Antibody Fv design against a Devosia DUF6894 protein

The target was a DUF6894 domain-containing protein from an unclassified Devosia.

Target sequence: MPRFFFDISEDDKTVVDPDGHELPSVQKAHEEAVRTTSELSMDTACTTKAHAVKVAVSDASHHLICTTNVSFDPGEIDI

Starting Fv, with the heavy (H:) and light (L:) chains each numbered sequentially: VH: QVQLQESGPGLVKPSETLSLTCTVSGFSVSDYDNHWVRQAPGKGLEWLGVIYDGGSTYYNTPFTSRLTISVDTSKNQFSLKLSSVTAADTAVYYCARGEGTYIAHWGQGTLVTVSS VL: EIVLTQSPDFQSVTPKEKVTITCRASQSILKMVHWYQQKPDQSPKLLIKHASELDSGIPSRFSGSGSGTDFTLTINSLEAEDAATYYCQQSYDEPLTFGQGTKLEIK

Modelled complex:
Amino acid sequence: MPRFFFDISEDDKTVVDPDGHELPSVQKAHEEAVRTTSELSMDTACTTKAHAVKVAVSDASHHLICTTNVSFDPGEIDI
Amino acid sequence: QVQLQESGPGLVKPSETLSLTCTVSGFSVSDYDNHWVRQAPGKGLEWLGVIYDGGSTYYNTPFTSRLTISVDTSKNQFSLKLSSVTAADTAVYYCARGEGTYIAHWGQGTLVTVSS
Amino acid sequence: EIVLTQSPDFQSVTPKEKVTITCRASQSILKMVHWYQQKPDQSPKLLIKHASELDSGIPSRFSGSGSGTDFTLTINSLEAEDAATYYCQQSYDEPLTFGQGTKLEIK
Repeated sequence: MPRFFFDISEDDKTVVDPDGHELPSVQKAHEEAVRTTSELSMDTACTTKAHAVKVAVSDASHHLICTTNVSFDPGEIDI
Repeated sequence: QVQLQESGPGLVKPSETLSLTCTVSGFSVSDYDNHWVRQAPGKGLEWLGVIYDGGSTYYNTPFTSRLTISVDTSKNQFSLKLSSVTAADTAVYYCARGEGTYIAHWGQGTLVTVSS
Repeated sequence: EIVLTQSPDFQSVTPKEKVTITCRASQSILKMVHWYQQKPDQSPKLLIKHASELDSGIPSRFSGSGSGTDFTLTINSLEAEDAATYYCQQSYDEPLTFGQGTKLEIK
């Protein structure tokens, strides 16, 4: 199976994936990144402050395949 | 220099096994994903399958029962076996090396004709 | 299985003209599209990787764009040596698949 690396950023802090994970395809890596981003954003959902979660997925040649992002913007006009 | 070269019989009888070898140089066969692709005369490219650097394989759906891709690290080679061939398997066969998610380096190709 | 549909199948073009070839995927595939040139009796040659990144040594008249389902290969000023068949290929999910090809000829 191909190997993918998942680097996770929460606002200004990044955790680099040193070992990577074997997954069946880019599609599965993309789905996993979406799941991870959603789960991490839910863990911080009780704040009125802006926050961002980003998962960057790279392949075995360390080429960036995709990023998944969730950012919470409490809104300019939300009353 | 990254190089790939296909070798094997150019003529195979129907119902027999087509067997090809790709000899590679400039890299270790076990460090990259290695692919087989074929092209019937006057037709487009058809992906057959891959052997990953970890040794696992994936075969295109029509070939799952007939295709075997293997590696011989001591000879720096990987190979294709396609059983129960018919005239529909007549094609130019390419070996190729992947670069992450795309195929970057191709062999010259070898024509295999399936005929009695 | 992800189907790639190229357009046109064939095009006869005048040198120095701009040529556009399209590739449409049957589902969204990020930028996991790669373009190959194949001249008669030759192996395919990689031109563009990841939709828009030119491979090393490829002339700058070639460019690629797109994301999701719709991708294009552009030759800004066609040269005689660009007469070839062009294939798109996706690497989003196995099995890897190619488009049916686009043949360019010089008028």

All structures and outcomes were computed rather than measured, with each effect judged by comparing how the predicted interfaces of two designs were rated.

The first mutant carried L:Glu53Lys in CDR-L2, and predicted binding was reduced relative to the starting design. The glutamate had formed a hydrogen bond with His63 in a target loop, whereas the lysine mutant could not be placed reliably on the target. Replacing a negatively charged acceptor with a positively charged donor may have spoiled that pairing. The starting design remained the incumbent, the best design so far.

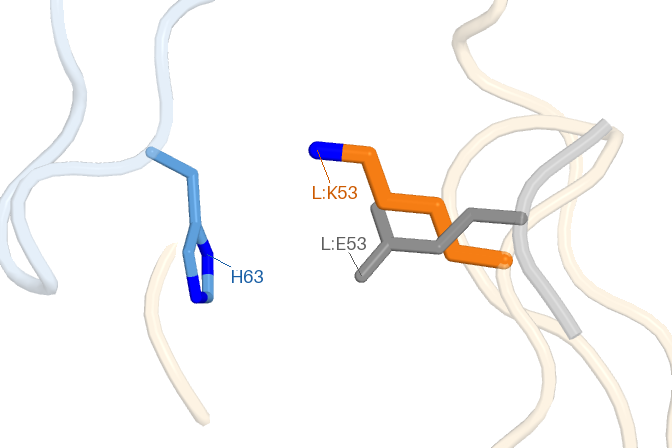
L:Glu53Lys is shown with target His63, with the old side chain in gray, the new one in orange and the target in blue. The close-ups each come from a single predicted structure, whose polar contacts are dashed; the discussion ignores those that don't recur across predictions.

With L:Leu30Thr in CDR-L1, computed binding went down sharply. The leucine had rested against His30 on a target helix, and no dependable pose emerged without it. Threonine is shorter, more polar and branched close to the backbone, so it probably could not supply the same nonpolar surface to the histidine ring.

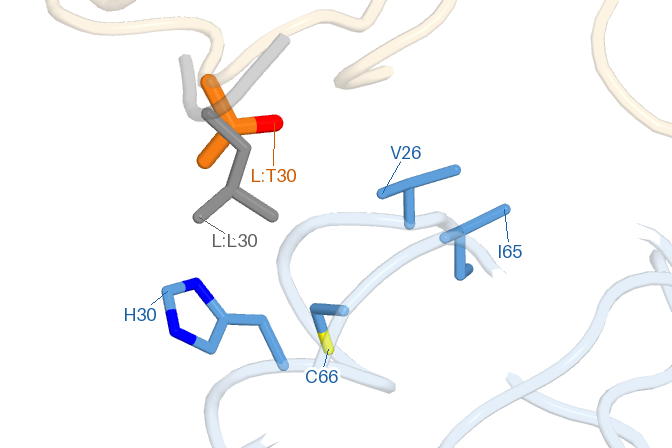
L:Leu30Thr is shown with target Val26, His30, Ile65 and Cys66.

L:Asp93Glu in CDR-L3 had a strongly negative predicted effect. The aspartate had hydrogen-bonded to target Ser25 and lain against target Gln27, while the mutant's binding mode was uncertain. The substitution preserved the charge and added only a methylene group, which suggested that the reach and geometry of the side chain mattered here.

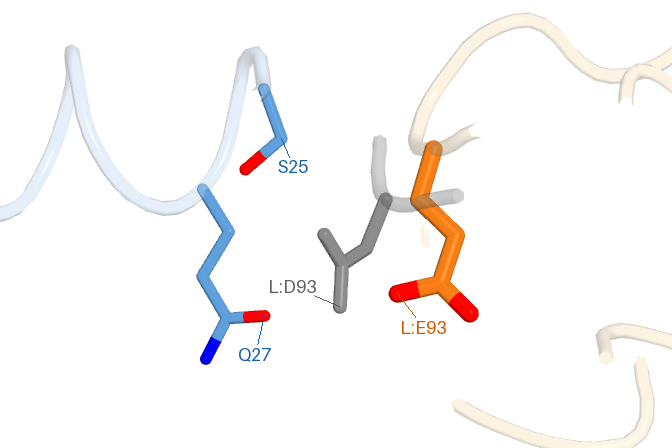
L:Asp93Glu is shown with target Ser25 and Gln27.

The CDR-H1 substitution H:Asp31Asn left predicted binding essentially unchanged. Neither residue touched the target consistently, so the charge at this position appeared to matter little. The substitution was not carried forward.

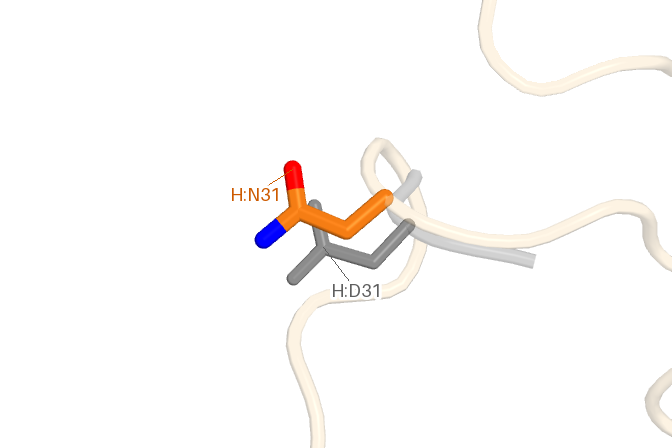
H:Asp31Asn is shown, with no target residue close enough to draw.

Computed binding went down with L:Glu53Leu. A leucine side chain cannot form the hydrogen bond that glutamate had made to target His63, and the mutant gave no trustworthy complex. Together with the lysine result, this suggested a preference for an acidic group in this part of CDR-L2.

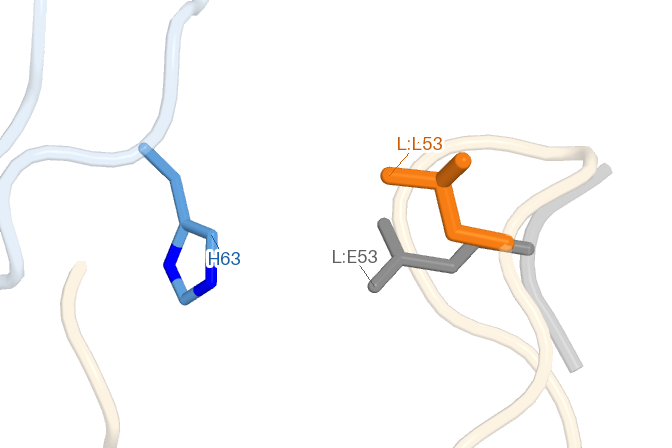
L:Glu53Leu is shown with target His63.

L:Leu96Trp in CDR-L3 improved predicted binding. Neither leucine nor tryptophan made a persistent target contact, and the hydrogen bond from the H:Gly100 backbone to target Ser61 was lost, so the contacts did not explain the gain. This position usually lies where the heavy and light domains meet, and a larger ring might have supported the binding loops from beneath. The mutant became the incumbent.

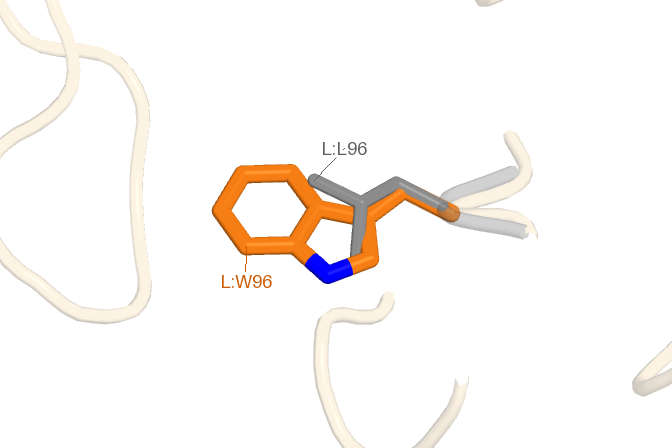
L:Leu96Trp is shown, with no target residue within drawing distance.

On that background, the predicted effect of L:Met32Trp in CDR-L1 was strongly negative. Methionine had nestled against target Val26 and Ile65, a small hydrophobic patch, but with tryptophan the Fv found no well-defined placement. A rigid, bulky indole probably could not fit where the slender, flexible methionine had.

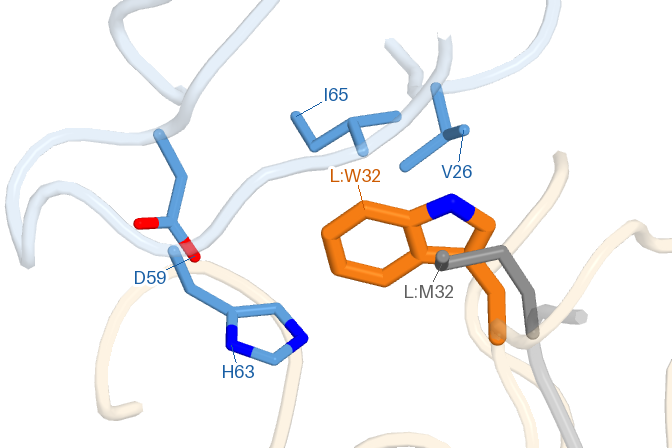
L:Met32Trp is shown with target Val26, Asp59, His63 and Ile65.

Predicted binding was greatly reduced by L:Glu53His. In this incumbent the glutamate no longer held a steady contact with the target, and the mutant's pose was unreliable, so a broken hydrogen bond could not account for the result. Loss of the negative charge might have mattered at longer range.

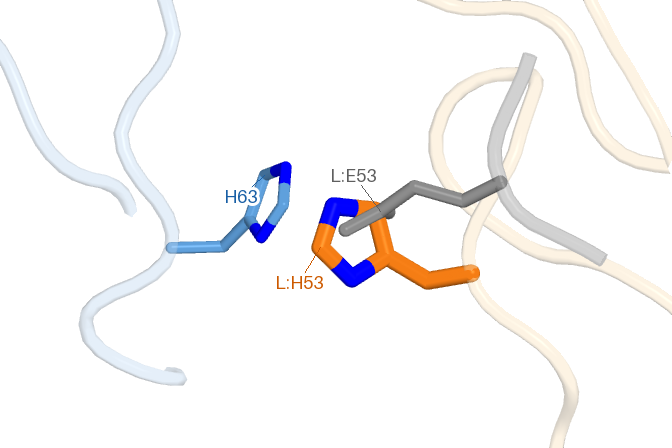
L:Glu53His is shown with target His63.

H:Thr101Arg in CDR-H3 sent computed binding down steeply. In the incumbent, the threonine had only grazed target Val26, Asp59 and Ile65, and the arginine mutant yielded no convincing complex. Although arginine can pair with aspartate, its long, charged side chain may have been hard to accommodate beside the two hydrophobic residues.

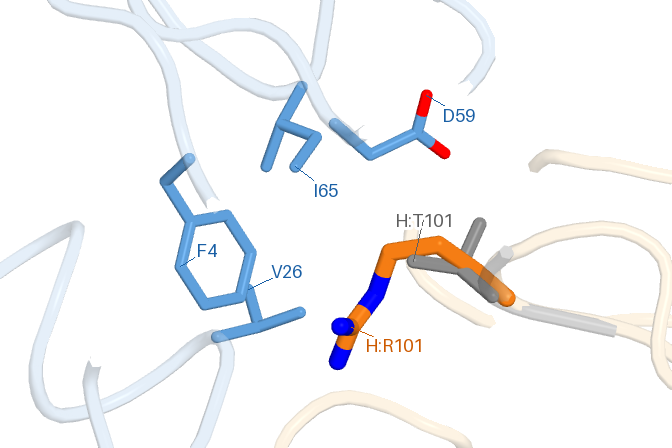
H:Thr101Arg is laid onto the earlier design's pose, with target Phe4, Val26, Asp59 and Ile65.

For H:Thr101Lys, the predicted effect was also strongly negative. The threonine's light contacts with target Val26, Asp59 and Ile65 again gave way to an uncertain pose. Both results were consistent with a site suited to a small residue, although they could not separate a penalty for length from one for positive charge.

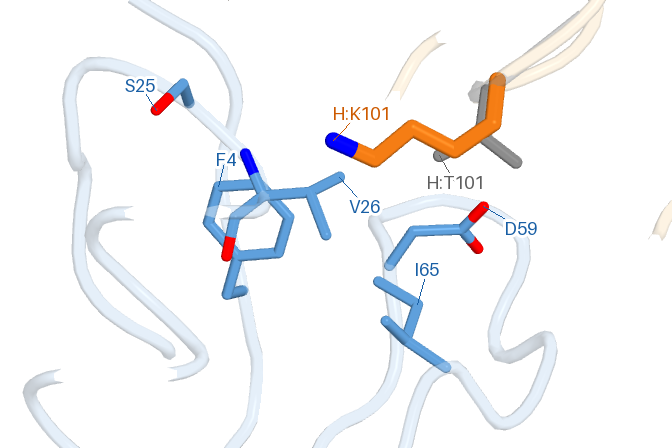
H:Thr101Lys is laid onto the earlier design's pose, with target Phe4, Ser25, Val26, Asp59 and Ile65.

With H:Asp53Ser in CDR-H2, computed binding went up. The position had no lasting target contact before or after, but the hydrogen bond between the H:Gly100 backbone and target Ser61 returned. A smaller, neutral residue may have let CDR-H3 settle differently, or eased repulsion from a target that is acidic overall. The new incumbent carried H:Asp53Ser + L:Leu96Trp.

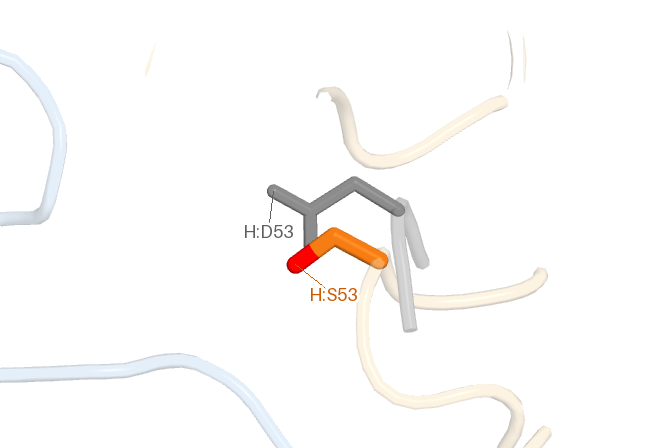
H:Asp53Ser is shown, with no target residue near enough to appear.

L:Asp93His greatly reduced predicted binding. Histidine still lay against target Gln27 but lacked the aspartate's hydrogen bond to target Ser25, and a new contact between L:Leu30 and target Cys66 did not compensate. Since glutamate had also fared badly, the site seemed to favor a short carboxylate, a group well suited to the start of a helix such as the one beginning at target Val26.

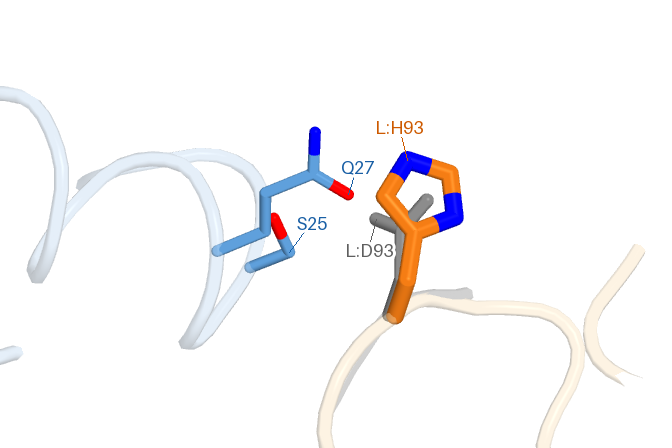
L:Asp93His is shown with target Ser25 and Gln27.

The L:Glu53Thr mutant showed a large fall in computed binding. Glutamate had only brushed target His63 in this incumbent, and threonine made no regular contact, a small difference that did not explain so large a loss. Lysine, leucine, histidine and threonine had all removed the negative charge, making an electrostatic role plausible but unproven.

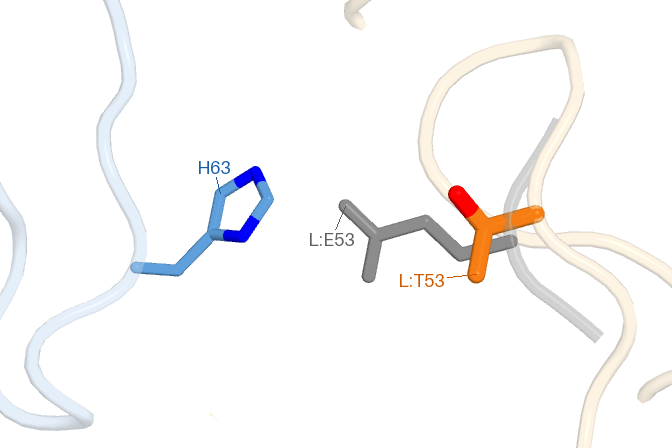
L:Glu53Thr is shown with target His63.

H:Tyr102Val in CDR-H3 had a positive predicted effect. Neither residue engaged the target steadily, but the neighboring H:Thr101 now packed against target Val26, and L:Gln27 gained a hydrogen bond to target Gln27. Removing the large aromatic ring may have allowed the loops to seat more closely. The substitution joined the two already in the incumbent.

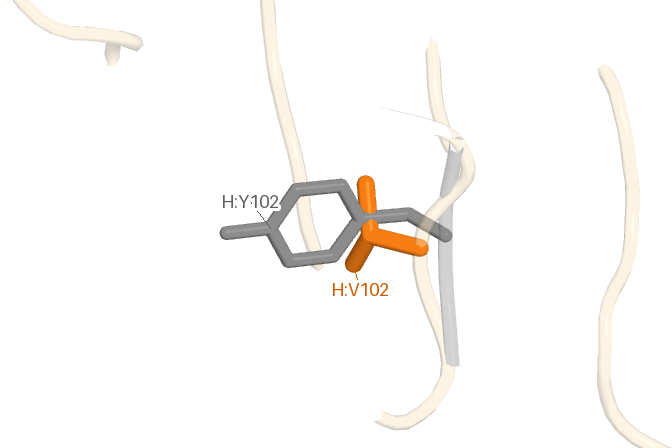
H:Tyr102Val is shown, with no target residue close enough to draw.

Computed binding dropped markedly with L:Met32Ala. Alanine did not keep the methionine's contacts with target Val26 and Ile65. The hydrogen bond from L:Gln27 to target Gln27 and the packing of L:Glu94 against target Ser25 also disappeared, although L:Glu53 regained its hydrogen bond to target His63. With tryptophan apparently too large and alanine too small, the patch seemed to call for a hydrophobic side chain of intermediate size.

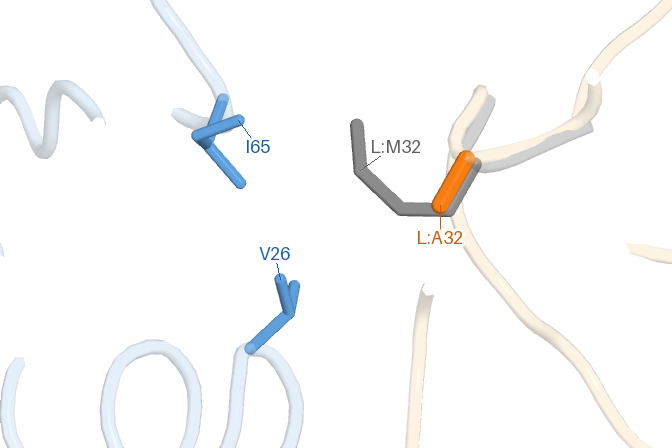
L:Met32Ala is shown with target Val26 and Ile65.

L:Tyr92Arg in CDR-L3 left predicted binding much reduced. The tyrosine had made backbone-to-backbone hydrogen bonds with target Val26 and Gln27, packed against both, and hydrogen-bonded to target His30. The mutant could not be positioned with any certainty. Arginine offers the same backbone groups, so the loss probably came from the side chain, whose ring may have helped hold those groups against the helix.

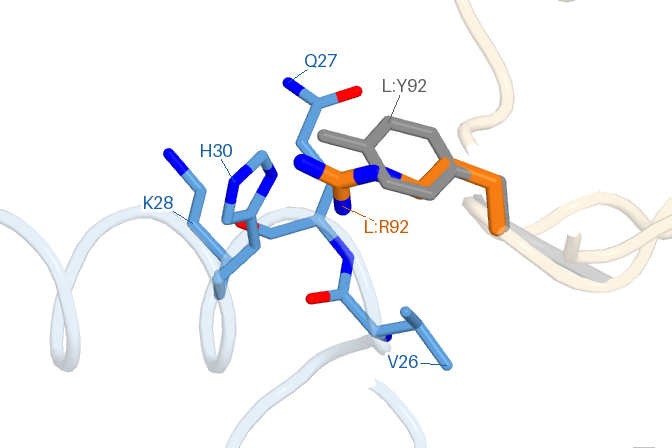
L:Tyr92Arg is laid onto the earlier design's pose, with target Val26, Gln27, Lys28 and His30.

The best design overall was H:Asp53Ser + H:Tyr102Val + L:Leu96Trp. Its predicted binding was greatly improved over the start, and its interface was modelled with confidence.

Final sequence: VH: QVQLQESGPGLVKPSETLSLTCTVSGFSVSDYDNHWVRQAPGKGLEWLGVIYSGGSTYYNTPFTSRLTISVDTSKNQFSLKLSSVTAADTAVYYCARGEGTVIAHWGQGTLVTVSS VL: EIVLTQSPDFQSVTPKEKVTITCRASQSILKMVHWYQQKPDQSPKLLIKHASELDSGIPSRFSGSGSGTDFTLTINSLEAEDAATYYCQQSYDEPWTFGQGTKLEIK

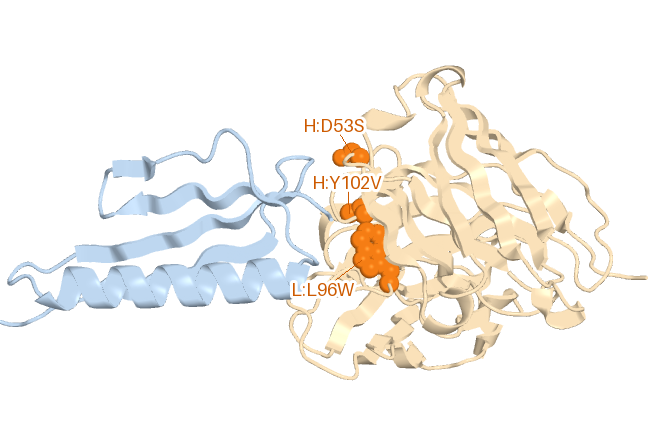
The whole final complex is shown with the target in pale blue, the binder in pale orange and the side chains of H:Asp53Ser + H:Tyr102Val + L:Leu96Trp as orange spheres.

Taken together, the predictions favored a binder that fitted closely around target Ser25, Val26, Gln27 and His30 and the adjoining surface from Asp59 to Ile65. In the light chain they favored an aromatic, hydrogen-bonding residue at L:Tyr92, a short acid at L:Asp93, an aliphatic side chain at L:Leu30 and a flexible, medium-sized hydrophobic one at L:Met32. Glutamate was preferred at L:Glu53 over every alternative tried, despite its intermittent contact. In the heavy chain they favored the small, polar H:Thr101, which in the final model packed against target Val26 and Asp59 and hydrogen-bonded to the latter through both backbone and side chain.

The remaining contacts were not tested by substitution. H:Tyr52 lay against target Met1 and Pro2, H:Ser56 bonded to the backbone of target Met1, and the H:Gly100 backbone bonded to target Ser61. L:His50, L:Gln27 and L:Glu94 met target His63, Gln27 and Ser25, respectively.

The predictions disfavored long, basic residues in place of H:Thr101 or L:Tyr92, a much larger or smaller residue at L:Met32, a short polar one at L:Leu30, a larger one at L:Asp93 and loss of the acid at L:Glu53. Every predicted gain came from a position with no steady target contact of its own, so the results favored preserving the contact residues and adjusting the loop positions around them, as with H:Ser53, H:Val102 and L:Trp96.